# Designing a minibinder against a YbhB/YbcL family protein

The target was a YbhB/YbcL family Raf kinase inhibitor-like protein.

Target sequence: MKLVSSAFEDTTPIPPEYTCDGNNINPPLSIQTAPPGTKSFTLIMSDPDAPGEIWIHWTMWNIPPDTSEIAAGISPKNASIPGTSNIARHAVEGTTSFNTKGYGGPCPPSGTHRYIFRLYALDIPLNIPLTSRVFQIEEAMRGHVLGDASLMGTYSK

Starting binder sequence: MEMSEFRRFLAEAKTLEELRALREEVKRKYPAFFKEGSPEKIADRMEEAFKEFGPEALAGWAKH

Structure prediction before any mutation:
Amino acid sequence: MKLVSSAFEDTTPIPPEYTCDGNNINPPLSIQTAPPGTKSFTLIMSDPDAPGEIWIHWTMWNIPPDTSEIAAGISPKNASIPGTSNIARHAVEGTTSFNTKGYGGPCPPSGTHRYIFRLYALDIPLNIPLTSRVFQIEEAMRGHVLGDASLMGTYSK
Amino acid sequence: MEMSEFRRFLAEAKTLEELRALREEVKRKYPAFFKEGSPEKIADRMEEAFKEFGPEALAGWAKH
Repeated sequence: MKLVSSAFEDTTPIPPEYTCDGNNINPPLSIQTAPPGTKSFTLIMSDPDAPGEIWIHWTMWNIPPDTSEIAAGISPKNASIPGTSNIARHAVEGTTSFNTKGYGGPCPPSGTHRYIFRLYALDIPLNIPLTSRVFQIEEAMRGHVLGDASLMGTYSK
Repeated sequence: MEMSEFRRFLAEAKTLEELRALREEVKRKYPAFFKEGSPEKIADRMEEAFKEFGPEALAGWAKH
């Protein structure tokens, strides 16, 4: 399984459009070669370079198993980007470290931070509260991960 | 005005009324900063977090 973007290569800068310096919307993502038996995907975006604990920028679970594309700008829900997909009807966005639901783009105060998009292929859909945070998501995935993939982008002011 | 400075300024608010007043003050002082639309959407998200979780909800918004 691979996770890629048409907007940036792994280990390269995230375009400003997908950061606080632009439209603060999610970049386009492509899922390649899901494991057989995948029943759902979970996506977690994090900043491991944040001061203190790891900062969670985006969570989404119950992404349909037939998903190949996560369109740019499907998140946050109030983004003005047309073309709402099957993801928007079925997937659930959790509460991030910003204390909001949906994508929060890179906004480092100084230096270059790494932003990791991690995709999990699961053998079940998750049945957890809509207010779940990363801890509840990770607990619910335990024992159900068929595979995972990562895409890393950088951002600096 | 920079986005991290804007977020830091709004994160000082102790009430929703204060948050909205600070938002309007920045919009008045720095209208070009609001022209691209991103600050309006960010302020909307900060109000959402404040409404649900209170003033402490905005801690860290300027650092990530």

All structures and outcomes, whether stronger, weaker or unchanged binding, were computational predictions rather than measurements.

## Round 1: I42A and F53M

The binder substitutions I42A and F53M were strongly disfavored by the calculation, so the starting design remained the reference, the best design so far. Both sites lay in helix 4, where I42 had rested against target N24 and F53 against target N99. The variant could not be placed reliably on the target. Lost packing surface was a plausible cause, though neither substitution could be singled out.

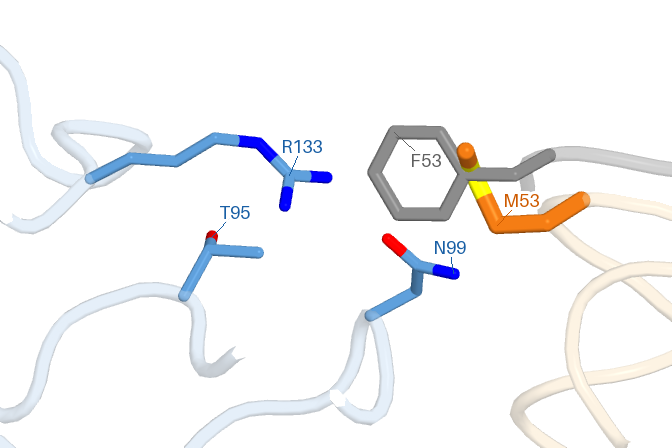
F53M near target T95, N99 and R133, with the old side chain gray, the new one orange and target residues blue. The close-ups each come from a single predicted structure, whose polar contacts are dashed; the text counts only contacts that most of the models share.

## Round 2: R45Q and A62I

With R45Q and A62I, the design was expected to be a weaker binder and was dropped. In helix 4, binder R45 had touched target P76 and hydrogen-bonded to T100 and the backbone of K101 and Y103. Binder loop residue A62 had only grazed target C107 and P109. No dependable binding arrangement emerged. The shorter, neutral glutamine may have failed to sustain arginine's bonds, but isoleucine's bulk could also have mattered.

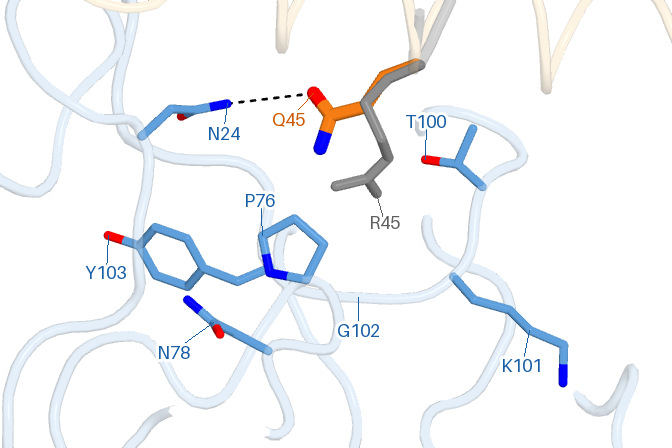
R45Q with target P76, T100, K101 and Y103.

## Round 3: S38V

The calculation favored S38V, which entered the reference. This helix 4 serine had hydrogen-bonded to the backbone of target G22, whereas valine leaned against target N23. Close packing by a small branched side chain was apparently worth more here than a hydrogen bond that water could also supply.

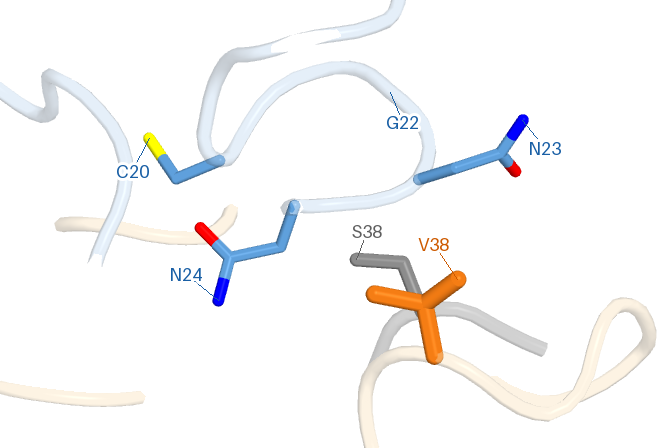
S38V beside target G22, N23 and N24.

## Round 4: R7L

R7L gave a weaker predicted binder and was not kept. Arginine had reached from helix 1 to lie against target C107, but leucine made only glancing contact. The shorter side chain probably lacked the necessary reach, despite being more hydrophobic.

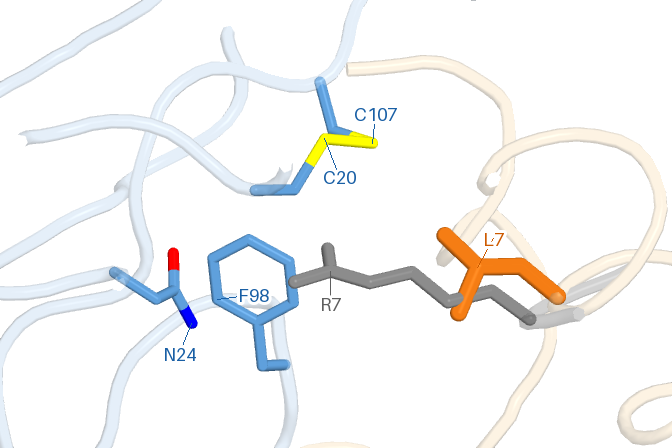
R7L near target C20, N24, F98 and C107.

## Round 5: E48Q and W61F

Combining E48Q with W61F was heavily disfavored, and the reference stood. Binder E48, in helix 4, had no persistent partner on the target, while loop residue W61 had both contacted target F98 and hydrogen-bonded to its backbone. The variant's position on the target was uncertain. Phenylalanine lacks tryptophan's ring NH donor, making W61F the likelier cause, although it was not tested alone.

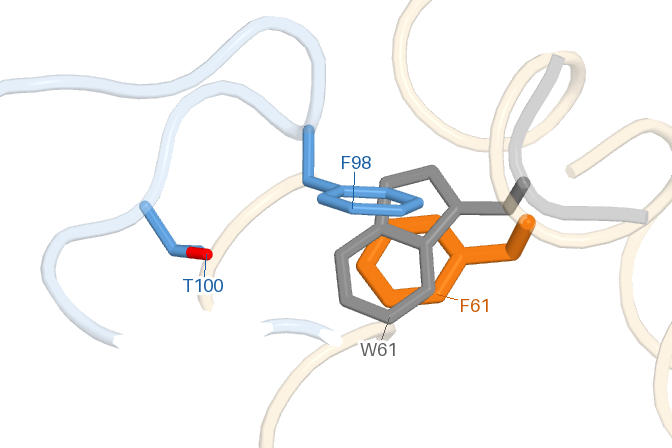
W61F with target F98 and T100.

## Round 6: V38L and R45K

V38L with R45K, both in helix 4, was expected to bind far more weakly and was discarded. Binder L38 kept valine's contact with target N23 and added N24, while binder I42 lost its own contact with N24. Binder K45 merely brushed target T100, K101 and Y103, giving up arginine's P76 contact and its hydrogen bonds to T100 and the K101–Y103 backbone. This suggested that positive charge could not replace the guanidinium group's spread of donors, though leucine may have contributed by displacing I42.

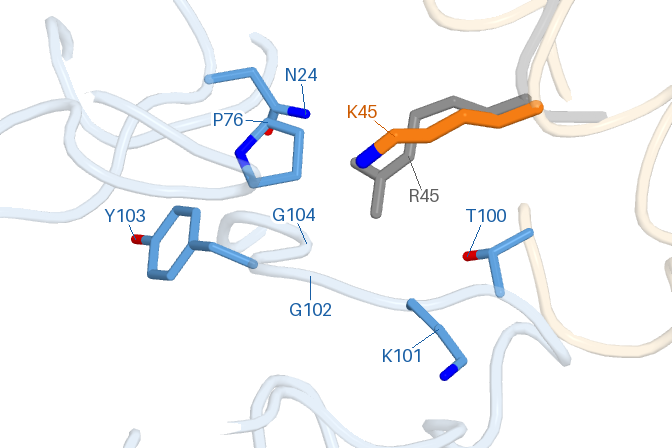
R45K near target P76, T100, K101, G102 and Y103.

## Round 7: M3R and K63L

The pair M3R and K63L was disfavored, leaving the reference unchanged. In helix 1, binder M3 had nestled against target C20 and C107. Arginine kept C20, lost C107 and hydrogen-bonded to the target G22 backbone. In the binder's terminal loop, leucine replaced the faint contacts of K63 with a firmer one to target P109. The gains evidently did not offset the costs, which could not be assigned to either site.

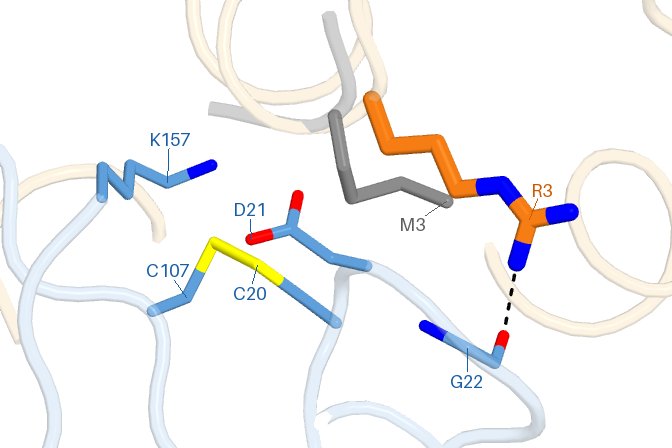
M3R beside target C20, G22 and C107.

## Round 8: R7F and H64A

R7F with H64A was expected to make a stronger binder, and both were carried forward. Binder F7 preserved the contact with target C107, perhaps because a ring offered reach and surface that leucine had lacked. At the binder's C-terminus, A64 sat against target W55 and H57, where histidine had met A50 and W55. Its hydrogen bonds to target H57, Y115 and C107 survived, being made by the binder's backbone. Binder A57 stopped packing against target N99. Neither substitution could take sole credit.

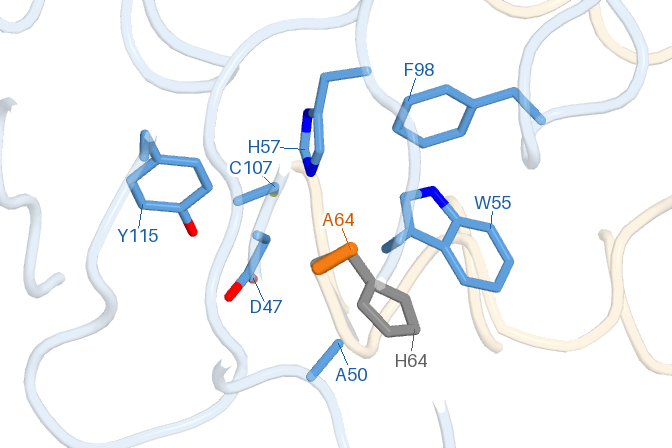
H64A among target A50, W55, H57, C107 and Y115.

## Round 9: F7Y

F7Y was favored by the calculation and joined the reference. Both rings lay against target C107, so the contacts did not explain the gain. Tyrosine's hydroxyl may simply have suited partly polar surroundings.

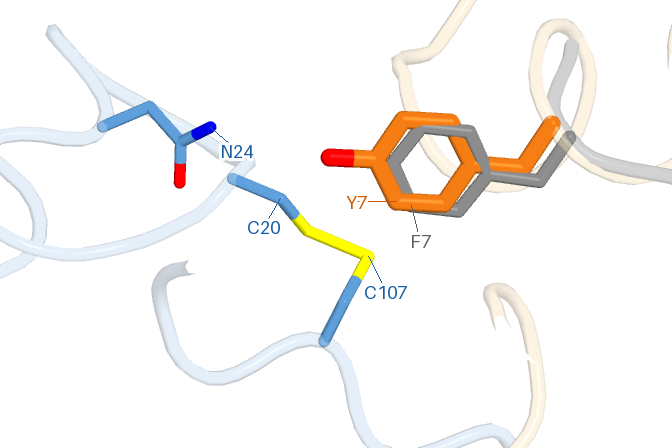
F7Y with target C20, N24 and C107.

## Round 10: E2R

E2R left predicted binding about the same and was not adopted. In the binder's N-terminal loop, glutamate had only skimmed target K157, and arginine found no lasting partner. The indifference to charge reversal argued against an important salt bridge.

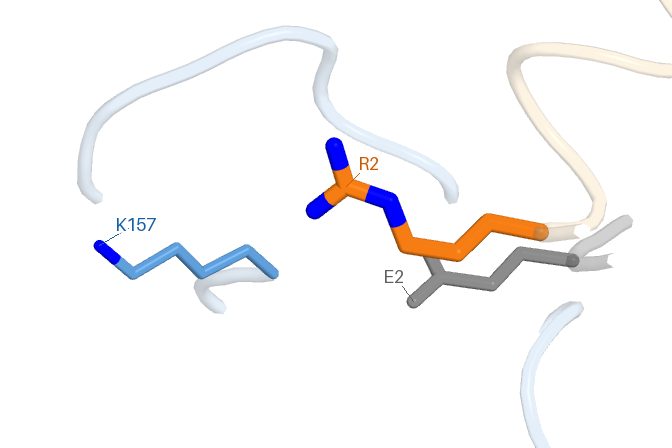
E2R near target K157.

## Round 11: E2R and R45M

The calculation disfavored E2R together with R45M, so the reference held. Binder R2 grazed target K157, as glutamate had. Binder M45 touched target T100 but made none of arginine's hydrogen bonds, and binder I42 lost target N24. Since E2R alone had been neutral, the likely cause was methionine, whose side chain has no hydrogen-bond donor.

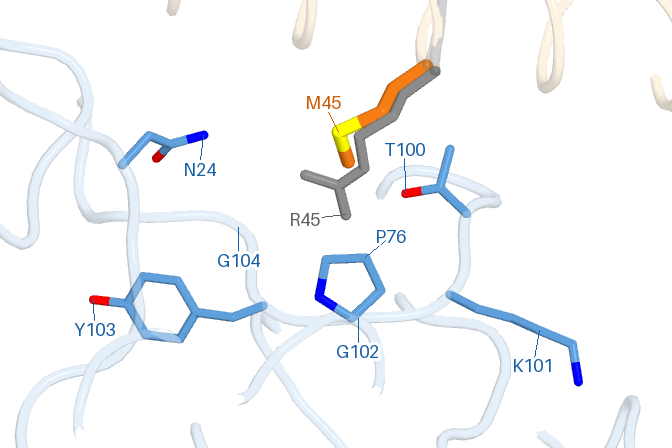
R45M beside target P76, T100, K101, G102 and Y103.

## Round 12: M3R and W61R

A design carrying M3R and W61R was expected to be a much weaker binder and was set aside. Binder M3 had contacted target C20, while binder W61 had rested against target F98 and T100 and bonded to the F98 backbone. No trustworthy model of the new complex was obtained. Placing charges at these packing sites may have been costly, but their separate effects were unresolved.

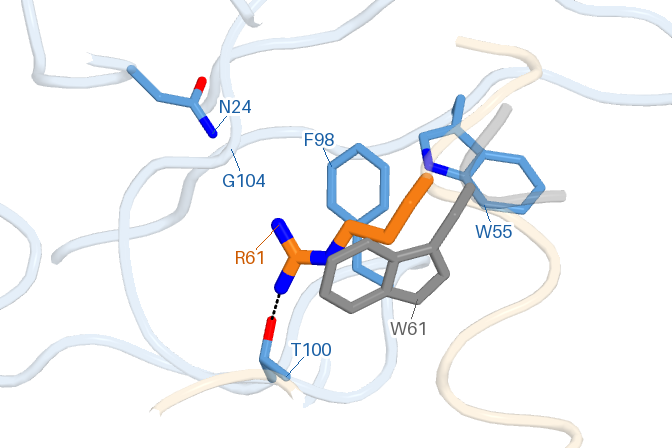
W61R near target W55, F98 and T100.

## Round 13: E2D and K41V

E2D and K41V together made little difference to computed binding, and neither was retained. Binder D2 stayed in marginal contact with target K157. In helix 4, valine gave up the hydrogen bond from binder K41 to target S80, while binder Y7 gained one to target N24. Either these changes balanced or neither bond mattered much.

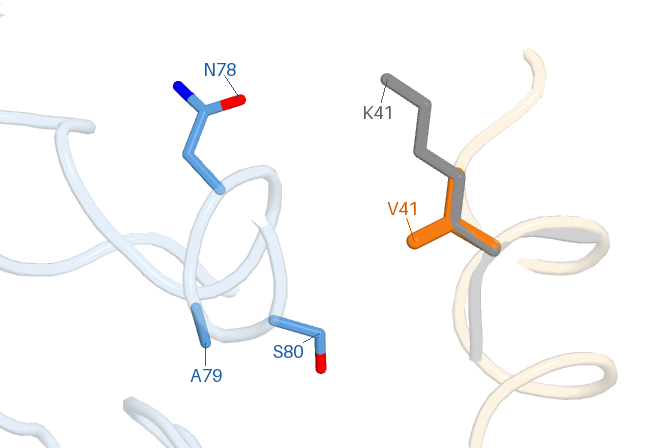
K41V with target N78, A79 and S80.

## Round 14: M3R

On its own, M3R was strongly disfavored and was rejected. Arginine kept methionine's contact with target C20 and added hydrogen bonds to the C20 and G22 backbone, but binder I42 lost its contact with target N24. Stripping water from a charged group, or shifting nearby packing, may have cost more than the new bonds returned.

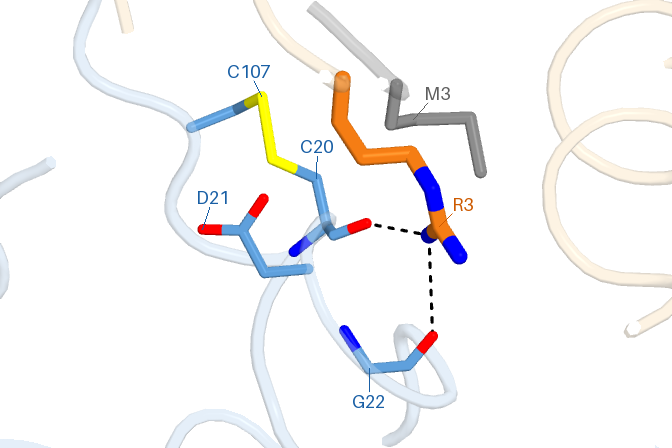
M3R among target C20, D21, G22 and C107.

## Round 15: E2R and S4N

Pairing E2R with S4N produced a stronger predicted binder, which became the reference. In helix 1, binder S4 had only brushed target C107 and K157. The longer asparagine settled against C107 and hydrogen-bonded to its backbone, while binder R2 now lay along target K157. Because E2R alone had changed little, the gain probably depended on N4, either by itself or in cooperation with R2.

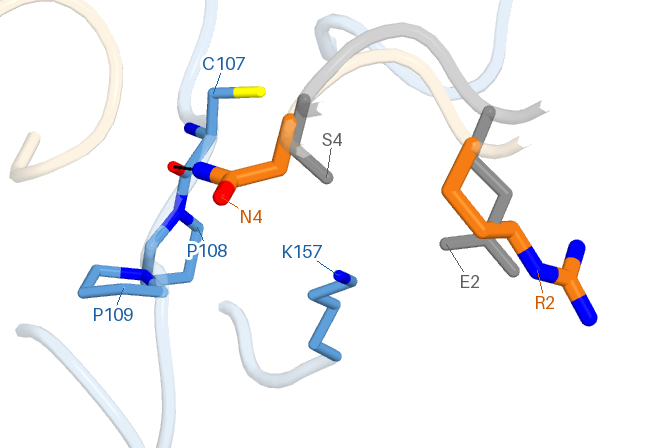
S4N and E2R near target C107, P108, P109 and K157.

## Round 16: K63Q

The calculation was essentially indifferent to K63Q, so the reference kept lysine. Either side chain reached target P51 from the terminal loop, suggesting that this contact needed no charge. Binder R2 lost its packing against target K157 with no evident net penalty.

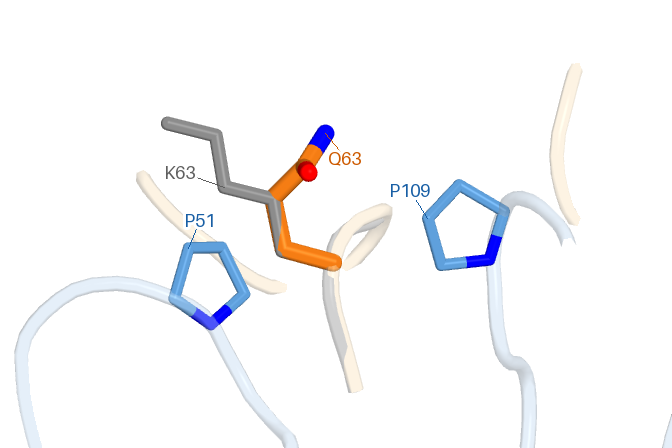
K63Q with target P51 and P109.

## Round 17: K63F and A64Y

K63F with A64Y was expected to weaken binding greatly, and both were discarded. Binder F63 met target P109 instead of P51. Binder Y64 kept the backbone hydrogen bonds and the contact with target W55 while adding target A50, and binder N4 gained a hydrogen bond to target K157. These contacts did not account for the decline, though adjacent bulky rings may have strained the terminal loop.

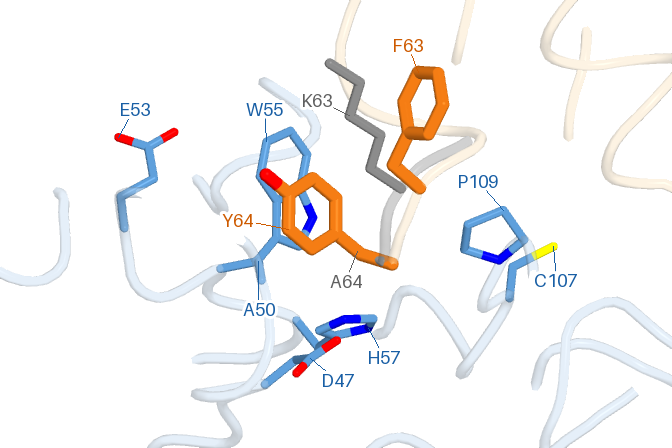
A64Y and K63F near target A50, W55, H57 and P109.

## The final design and what the target wants

The best design overall came from round 15 and was strongly favored over the start, with a confidently predicted interface. It carried E2R, S4N, R7Y, S38V and H64A.

Final binder sequence: MRMNEFYRFLAEAKTLEELRALREEVKRKYPAFFKEGVPEKIADRMEEAFKEFGPEALAGWAKA

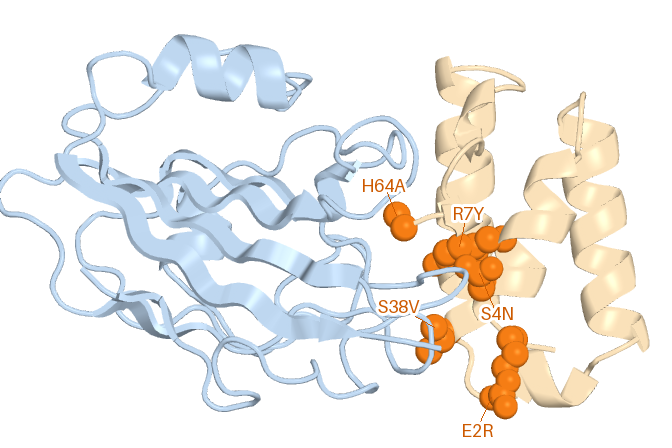
The whole final complex, with the target pale blue, the binder pale orange and side chains that differ from the start as orange spheres.

In binder helix 1, the predictions favored side chains that gathered around target C20 and C107: methionine at 3, asparagine at 4 (tested only alongside R2), and an aromatic ring at 7, preferably tyrosine. In helix 4, they favored valine at 38 against target N23 and arginine at 45, bonding to target T100 and the K101–Y103 backbone. Every design lacking R45 was disfavored, though each carried a second substitution. Binder I42 supplied nonpolar packing against target N24, as binder A49 and F53 did against target N99.

Near the binder's C-terminus, the favored designs kept tryptophan at 61 for packing and hydrogen bonding at target F98. Position 64 bonded to target H57, Y115 and C107 through its backbone, and alanine sufficed there. Binder positions 2, 41 and 63 tolerated some variation.

The predictions argued against arginine at binder position 3, leucine at 7, replacing R45 or W61, trimming I42 and F53 together, and pairing large rings at 63 and 64. Extra contacts alone did not guarantee stronger predicted binding.